The starting design is a 65-residue minibinder that lies against a mostly helical face of the competence protein ComFB from Alicyclobacillus.

Target: MRHVRNAMESIVEYIYESEITRLHKMKCNCDQCVSDVFALALNHLPPRYVSTSVGEAFVETMVMDIQLKLDVVRELMMAVVTVENNPRHD

Starting binder: NLKLDPNSPAYREVVEVVIRFYIRQLPDVSEEEVERFIANLAEQFGGDPEALKALFEELRRKEAQ

Structure prediction before any mutation:
């Protein structure tokens, strides 16, 4: 892919670190569990493709949108519950 | 859409985090906006809108303390 990425990747990580960690304590927060949470949430959120040169400004604008944040918080928490009930690490 | 069993602990846990997040982001919302948020919440997660409103008001009181 040329300089195109899904801005939701950055948004999901940002909201997880800034909001989810403060509102909910996961039973396990190792890299595998957190990665599983991100993957599950991203697969349930519409992608927001951006070019790299526009991406940072667009992400900052998007995180000011409360409805987008609510959608991301919703999908992150659904993913958290799923991962906590079905951990994949040995 | 993403529906949990409204009687499950998982439903309550998810919905509480979403409500607490909303309250912290928008402390001075109108009652009309609150009603709209609750209606959307019921559509997204299922459950009784009146029960969700009661939970919202409970969490709003706790946050104000």
């Amino acid at each position: 892919m040329r300089h195109v990425r899904n801005a939701m990747e950055s948004i999901v990580e940002y909201i997880y670190e800034s909001e989810i960690t403060r509102l909910h304590k996961m039973k396990c927060n190792c890299d595998q569990c957190v990665s599983d949470v991100f993957a599950l949430a991203l697969n349930h959120l519409p992608p927001r493709y951006v070019s790299t040169s526009v991406g940072e400004a667009f992400v900052e604008t998007m995180v000011m949108d409360i409805q987008l944040k609510l959608d991301v918080v919703r999908e992150l928490m659904m993913a958290v519950v799923t991962v906590e009930n079905n951990p994949r690490h040995d | 859409n993403l529906k949990l069993d409204p009687n499950s602990p998982a439903y309550r846990e998810v919905v509480e985090v979403v409500i607490r997040f909303y309250i912290r982001q928008l402390p001075d919302v109108s009652e009309e906006e609150v009603e709209r948020f609750i209606a959307n919440l019921a559509e997204q997660f299922g459950g009784d809108p009146e029960a969700l409103k009661a939970l919202f008001e409970e969490l709003r009181r706790k946050e104000a303390q």

The binder's first helix supplies most of the interface, setting Val14, Val17 and Phe21 against a nonpolar strip that includes target Leu23, Leu70, Val73 and Met77. Its second helix reaches target Leu70 and Arg74, and its N-terminal loop rests on target Met78.

All structures and effects on binding here are computed, not measured. Each design alters the template, the best sequence so far.

## Design 1

Does V17A/R24M/F37V leave binding intact?

Prediction: No, it severely impairs binding. In the template, Val17 rests on target Leu23 and Met77, Phe37 meets target Leu70, and Arg24 grazes target Leu23. The variant has no reliable placement, so its contacts are unknown. Shrinking two nonpolar side chains may remove needed support, but no change is isolated.

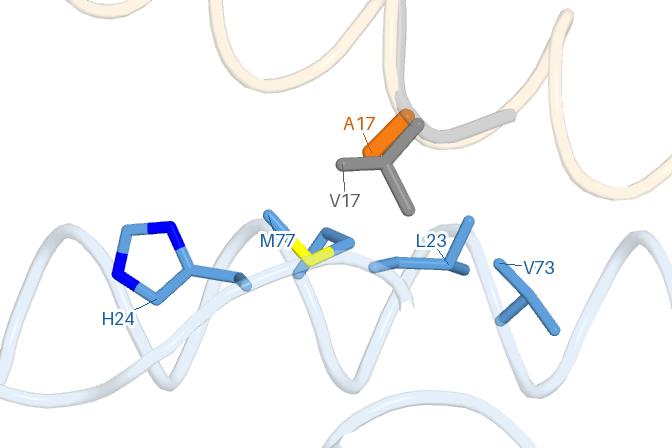
V17A near target Leu23, His24, Val73 and Met77, with the old side chain gray, the new orange and target residues blue. Each close-up shows one of several predicted models, with close polar atoms joined by dashes; the text goes by what most predictions agree on, which may be fewer bonds.

## Design 2

A colleague expects R20Q/F21S/L26F to bind more poorly than the template. Is that so?

Prediction: Yes, much more poorly. Phe21 spans target Glu19, Leu23, Ile66, Lys69, Leu70 and Val73, whereas Ser21 reaches only Val73. Gln20 loses arginine's hydrogen bond to the backbone of target Leu23. Phe26 gains contact with target Ile66, but probably cannot offset those losses.

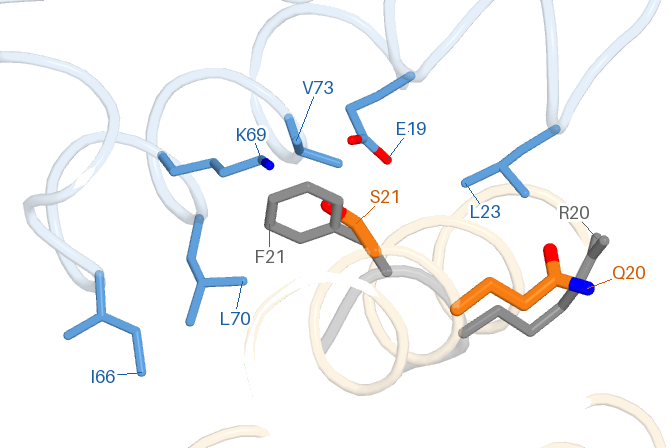
F21S and R20Q beside target Glu19, Leu23, Ile66, Lys69, Leu70 and Val73.

## Design 3

E13F: keep, cut or indifferent?

Prediction: Cut; binding worsens sharply. Glu13 hydrogen-bonds to target His24, though it lies near the like-charged target Glu84. Phe13 trades that bond for nonpolar contact with target Met77 and Val81, while binder Phe21 loses target Ile66. A bulky ring here may disturb how the helix sits.

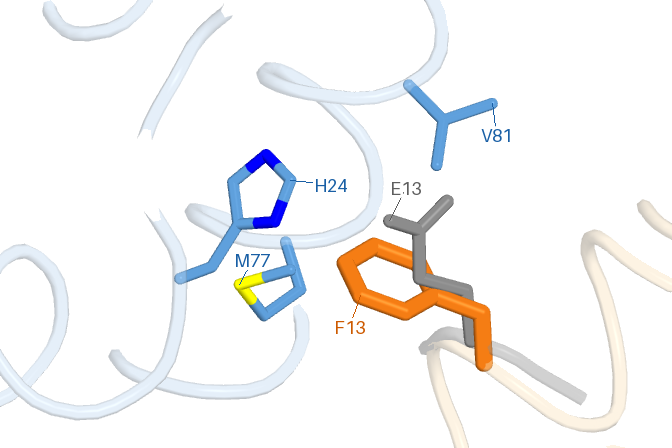
E13F with target His24, Met77 and Val81.

## Design 4

Does binding survive V18I/L26V?

Prediction: Yes, and it improves. Val18 only brushes target Leu70, Val73 and Arg74, while the longer Ile18 settles against Arg74. Val26 gives up leucine's faint contact with target Ile66. Better filling at position 18 is a plausible cause, though the changes are not separated. This becomes the template.

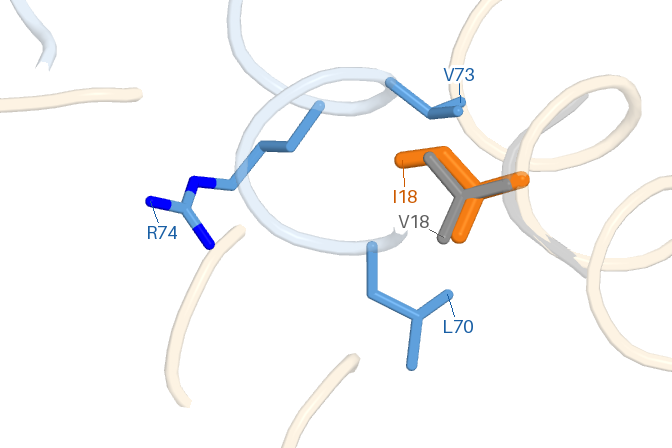
V18I among target Leu70, Val73 and Arg74.

## Design 5

Is a colleague correct that E13K weakens binding?

Prediction: No, binding is comparable. Lys13 stays against target His24 and replaces repulsion from target Glu84 with a salt bridge. Exposed salt bridges often yield little because water competes for both partners, which may apply here. The template keeps Glu13.

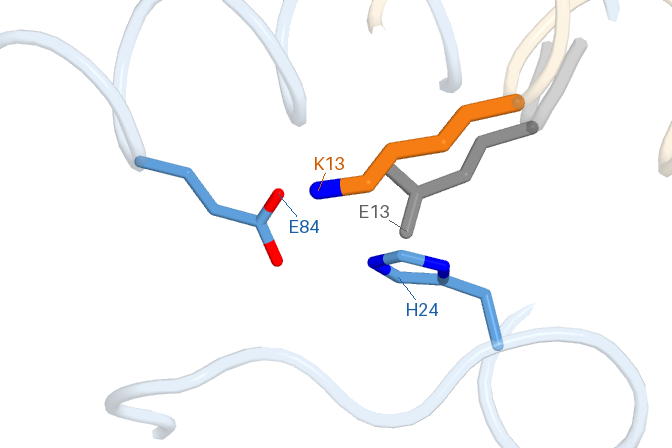
E13K beside target His24 and Glu84.

## Design 6

What is the call on R24H/V34I: keep, cut or indifferent?

Prediction: Indifferent; binding is flat. In the template, Arg24 pairs with target Glu19 but sits near the positive target Arg22. Histidine drops both interactions and merely skims Arg22, so attraction and repulsion may cancel. Neither residue at position 34 steadily touches the target. The template stands.

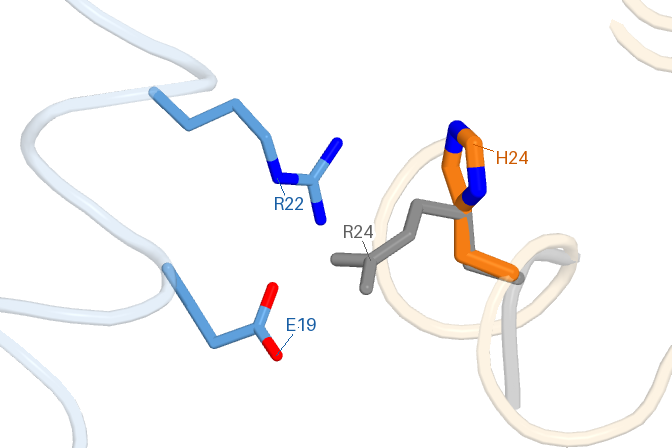
R24H near target Glu19 and Arg22.

## Design 7

Is binding preserved with F45Q?

Prediction: Yes, and it strengthens. Phe45 lies on target Arg74 and Met78, and Gln45 retains only Arg74. Meanwhile, binder Gln44 gains a hydrogen bond to that arginine and binder Val14 gains contact with target Val81. A slimmer, polar side chain may let its neighbors seat better. F45Q joins the template.

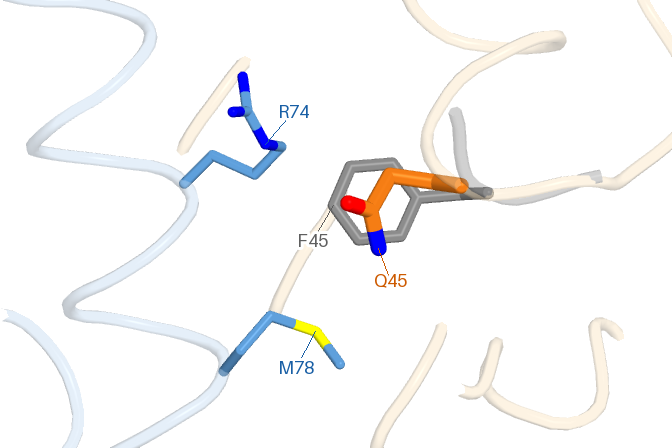
F45Q next to target Arg74 and Met78.

## Design 8

A colleague suspects that L4V/E13L/R24W binds less well than the template. Do you agree?

Prediction: Yes, binding is weaker. Val4 keeps leucine's contact with target Met78. Leu13 sheds the charge repulsion and meets target His24 and Met77, and Trp24 leans on target Arg22. However, binder Val14 loses target Val81, suggesting that the new contacts come at the helix's expense.

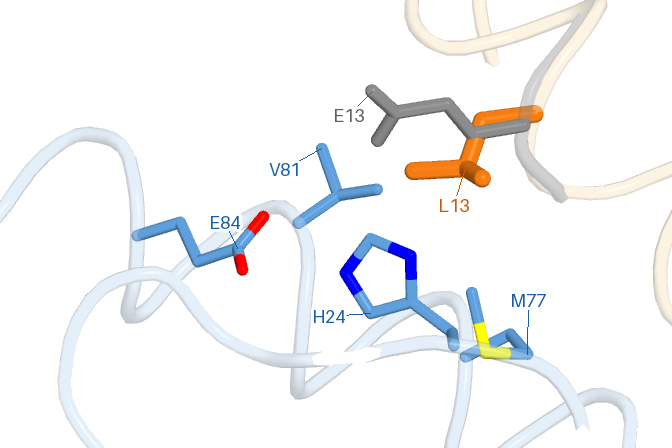
E13L with target His24, Met77, Val81 and Glu84.

## Design 9

Should Q45W be kept, cut or regarded with indifference?

Prediction: Cut; binding falls steeply. Trp45 adds target Met78 to glutamine's contact with target Arg74. Yet binder Ala10 and Val14 both lose target Val81, and Val14 also loses Met78. Together with the phenylalanine result, this suggests that a ring here props the first helix away from the target.

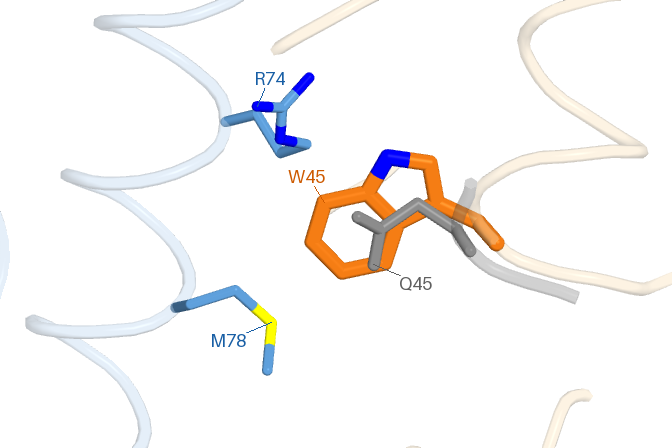
Q45W beside target Arg74 and Met78.

## Design 10

Does E13Q leave binding intact?

Prediction: Yes, essentially untouched. Gln13 removes the negative charge near target Glu84 and only lightly touches it, along with target His24, Met77 and Val81. As with lysine, relieving the repulsion seems to matter little. The template is unchanged.

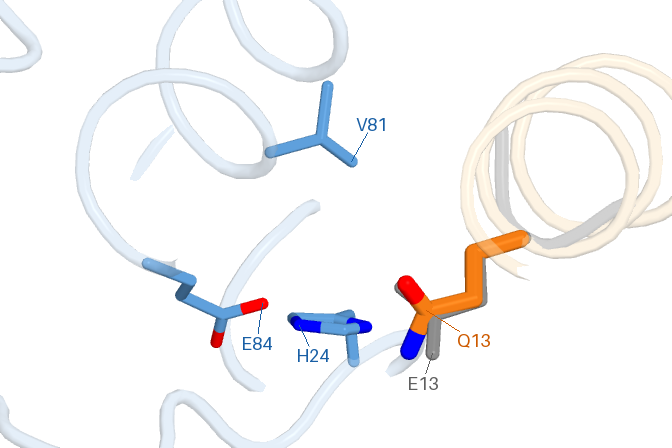
E13Q near target His24, Val81 and Glu84.

## Design 11

Would L2N reduce binding, as a colleague believes?

Prediction: No, binding is about the same. Leu2 hardly reaches target Met78 in this template, and Asn2 only grazes target His44 and Met78. This loop position apparently has little nonpolar contact to lose. The template retains Leu2.

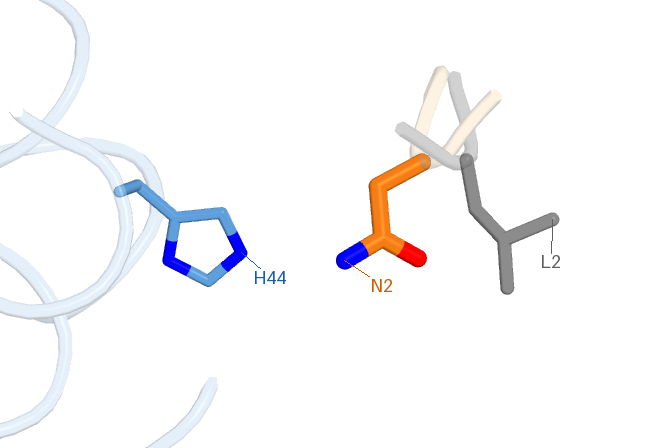
L2N near target His44.

## Design 12

Keep, cut or indifferent for E13V/I18F/R24L?

Prediction: Cut; binding is far weaker, and the binder adopts a different pose. Phe18 meets target Ile66 and Leu70, whereas Ile18 sits on target Arg74. Val13 moves onto target Leu23 and Met77, and Leu24 has no lasting contact. The ring may be too large for the original fit, but any of the changes could contribute.

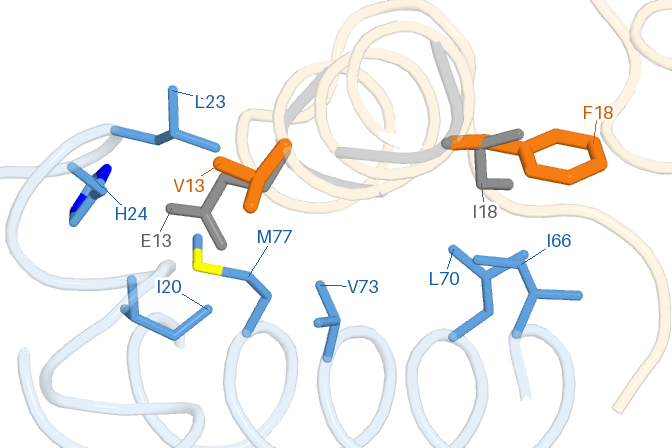
E13V and I18F, with the old binder overlaid on the new pose, among target Ile20, Leu23, His24, Ile66, Leu70, Val73 and Met77.

## Design 13

Does binding hold up under Q25R/N40L/Q44E?

Prediction: No, it drops substantially. Gln25 touches target Ile66 and hydrogen-bonds to target Lys69, while Arg25 pairs with target Glu19 but faces Lys69's like charge. Similarly, Glu44 turns a hydrogen bond with target Arg74 into a salt bridge but lies near the negative target Asp71. Leu40 just brushes target Gln67. Neutral amides may suit these mixed-charge surroundings better.

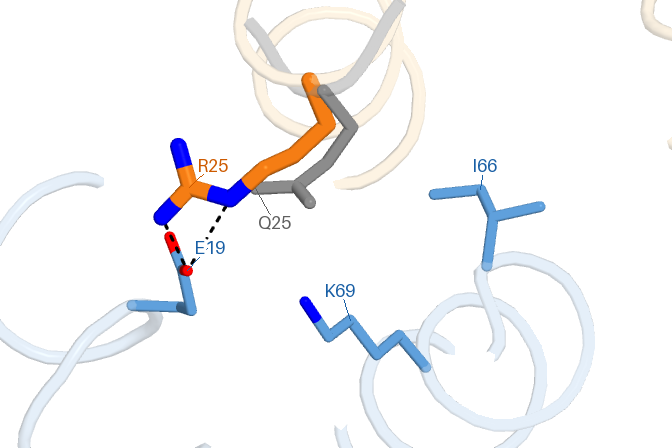
Q25R among target Glu19, Ile66 and Lys69.

## Design 14

A colleague thinks K3P/E13Q/F21V binds more poorly than the template. Is that true?

Prediction: No, it binds more strongly. Despite its smaller size, Val21 preserves phenylalanine's contacts with target Glu19, Lys69, Leu70 and Val73. Gln13 rests on target His24, and position 3 still has no steady contact. Binder Gln25 gains a hydrogen bond to the backbone of target Val63, and binder Asn1 reaches target His44.

E13Q alone makes little difference, so valine may allow a closer fit, though proline could also help by stiffening the loop. All three changes enter the template.

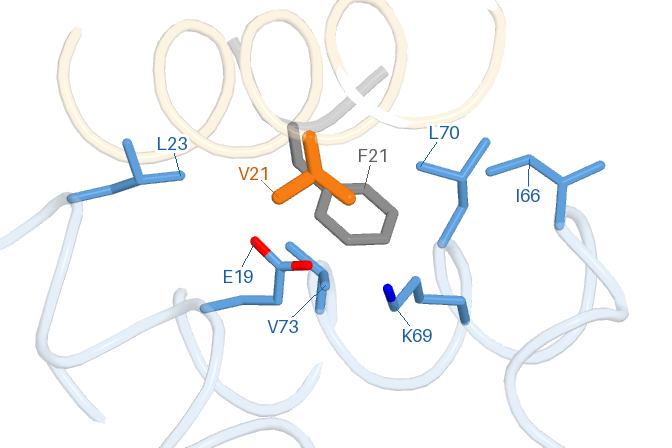
F21V among target Glu19, Leu23, Ile66, Lys69, Leu70 and Val73.

## Design 15

How would you call A10V/V26A/N40H: keep, cut or indifferent?

Prediction: Cut; binding worsens. Val10 touches target Val81 as alanine does, but binder Val14 loses that contact, perhaps through crowding. Ala26 gives up the contact with target Ile66 that Val26 makes in this template. His40, like asparagine, only skims target Gln67.

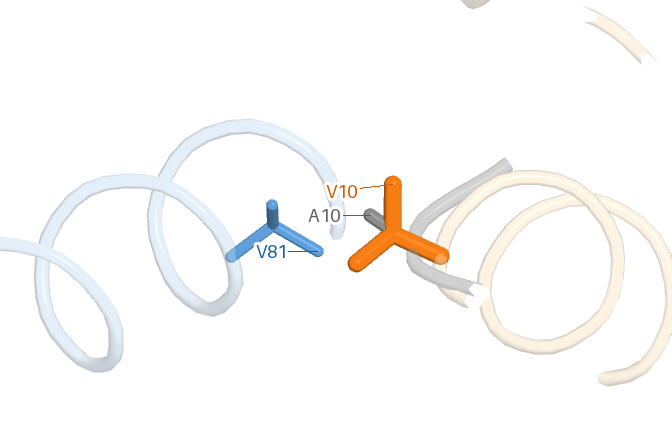
A10V beside target Val81.

## Design 16

Does Q13P/R24S leave binding intact?

Prediction: No, it impairs binding. Pro13 loosens glutamine's contact with target His24, and Ser24 loses arginine's packing against target Arg22 along with the repulsion. Binder Asn1, Val14 and Gln44 also lose target His44, Val81 and Arg74, respectively. Proline lacks a backbone hydrogen-bond donor and may distort the helix, though its effect is not isolated.

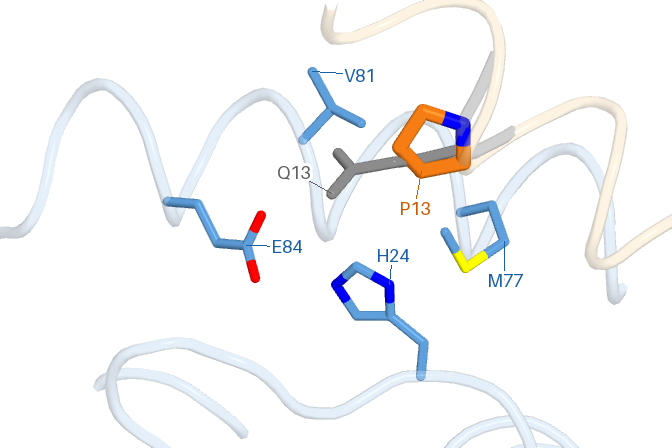
Q13P near target His24, Met77, Val81 and Glu84.

## What the predictions favor

The best is design 14, carrying K3P/E13Q/V18I/F21V/L26V/F45Q. It has a confidently modelled interface and is predicted to bind far better than the start.

Final binder: NLPLDPNSPAYRQVVEVIIRVYIRQVPDVSEEEVERFIANLAEQQGGDPEALKALFEELRRKEAQ

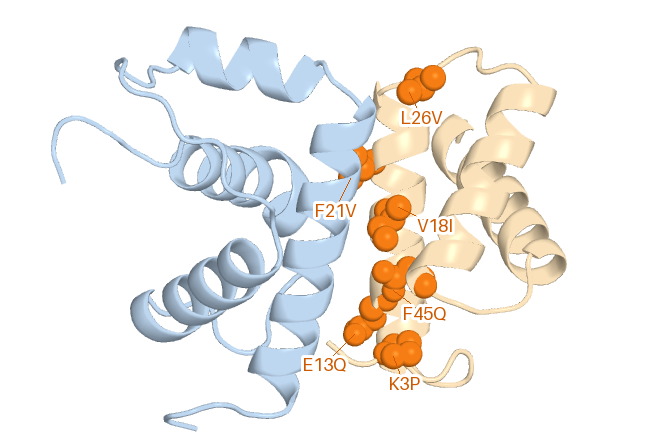
The final complex, with the target pale blue, the binder pale orange and side chains that differ from the start as orange spheres.

The predictions favor compact nonpolar side chains along the binder's first helix. Ala10 and Val14 meet target Val81, Val14 and Val17 share target Met77, Ile18 rests on target Arg74, and Val21 covers target Leu70 and Val73. Binder Tyr22 and Phe37 add support at target Leu70, as Leu4 does at target Met78.

Around this core, neutral polar residues fare well: Gln25 by target Lys69 and the Val63 backbone, and Gln44 and Gln45 by target Arg74. Binder position 13 accepts glutamate, lysine or glutamine, while every design with a nonpolar residue there fares worse.

The clearest things to avoid are aromatic rings at binder positions 13 and 45. Combined changes also caution against alanine at 17, phenylalanine at 18, serine at 21, and charges at 25 and 44. On this target, an added contact or salt bridge appears to be worth less than keeping the first helix well seated.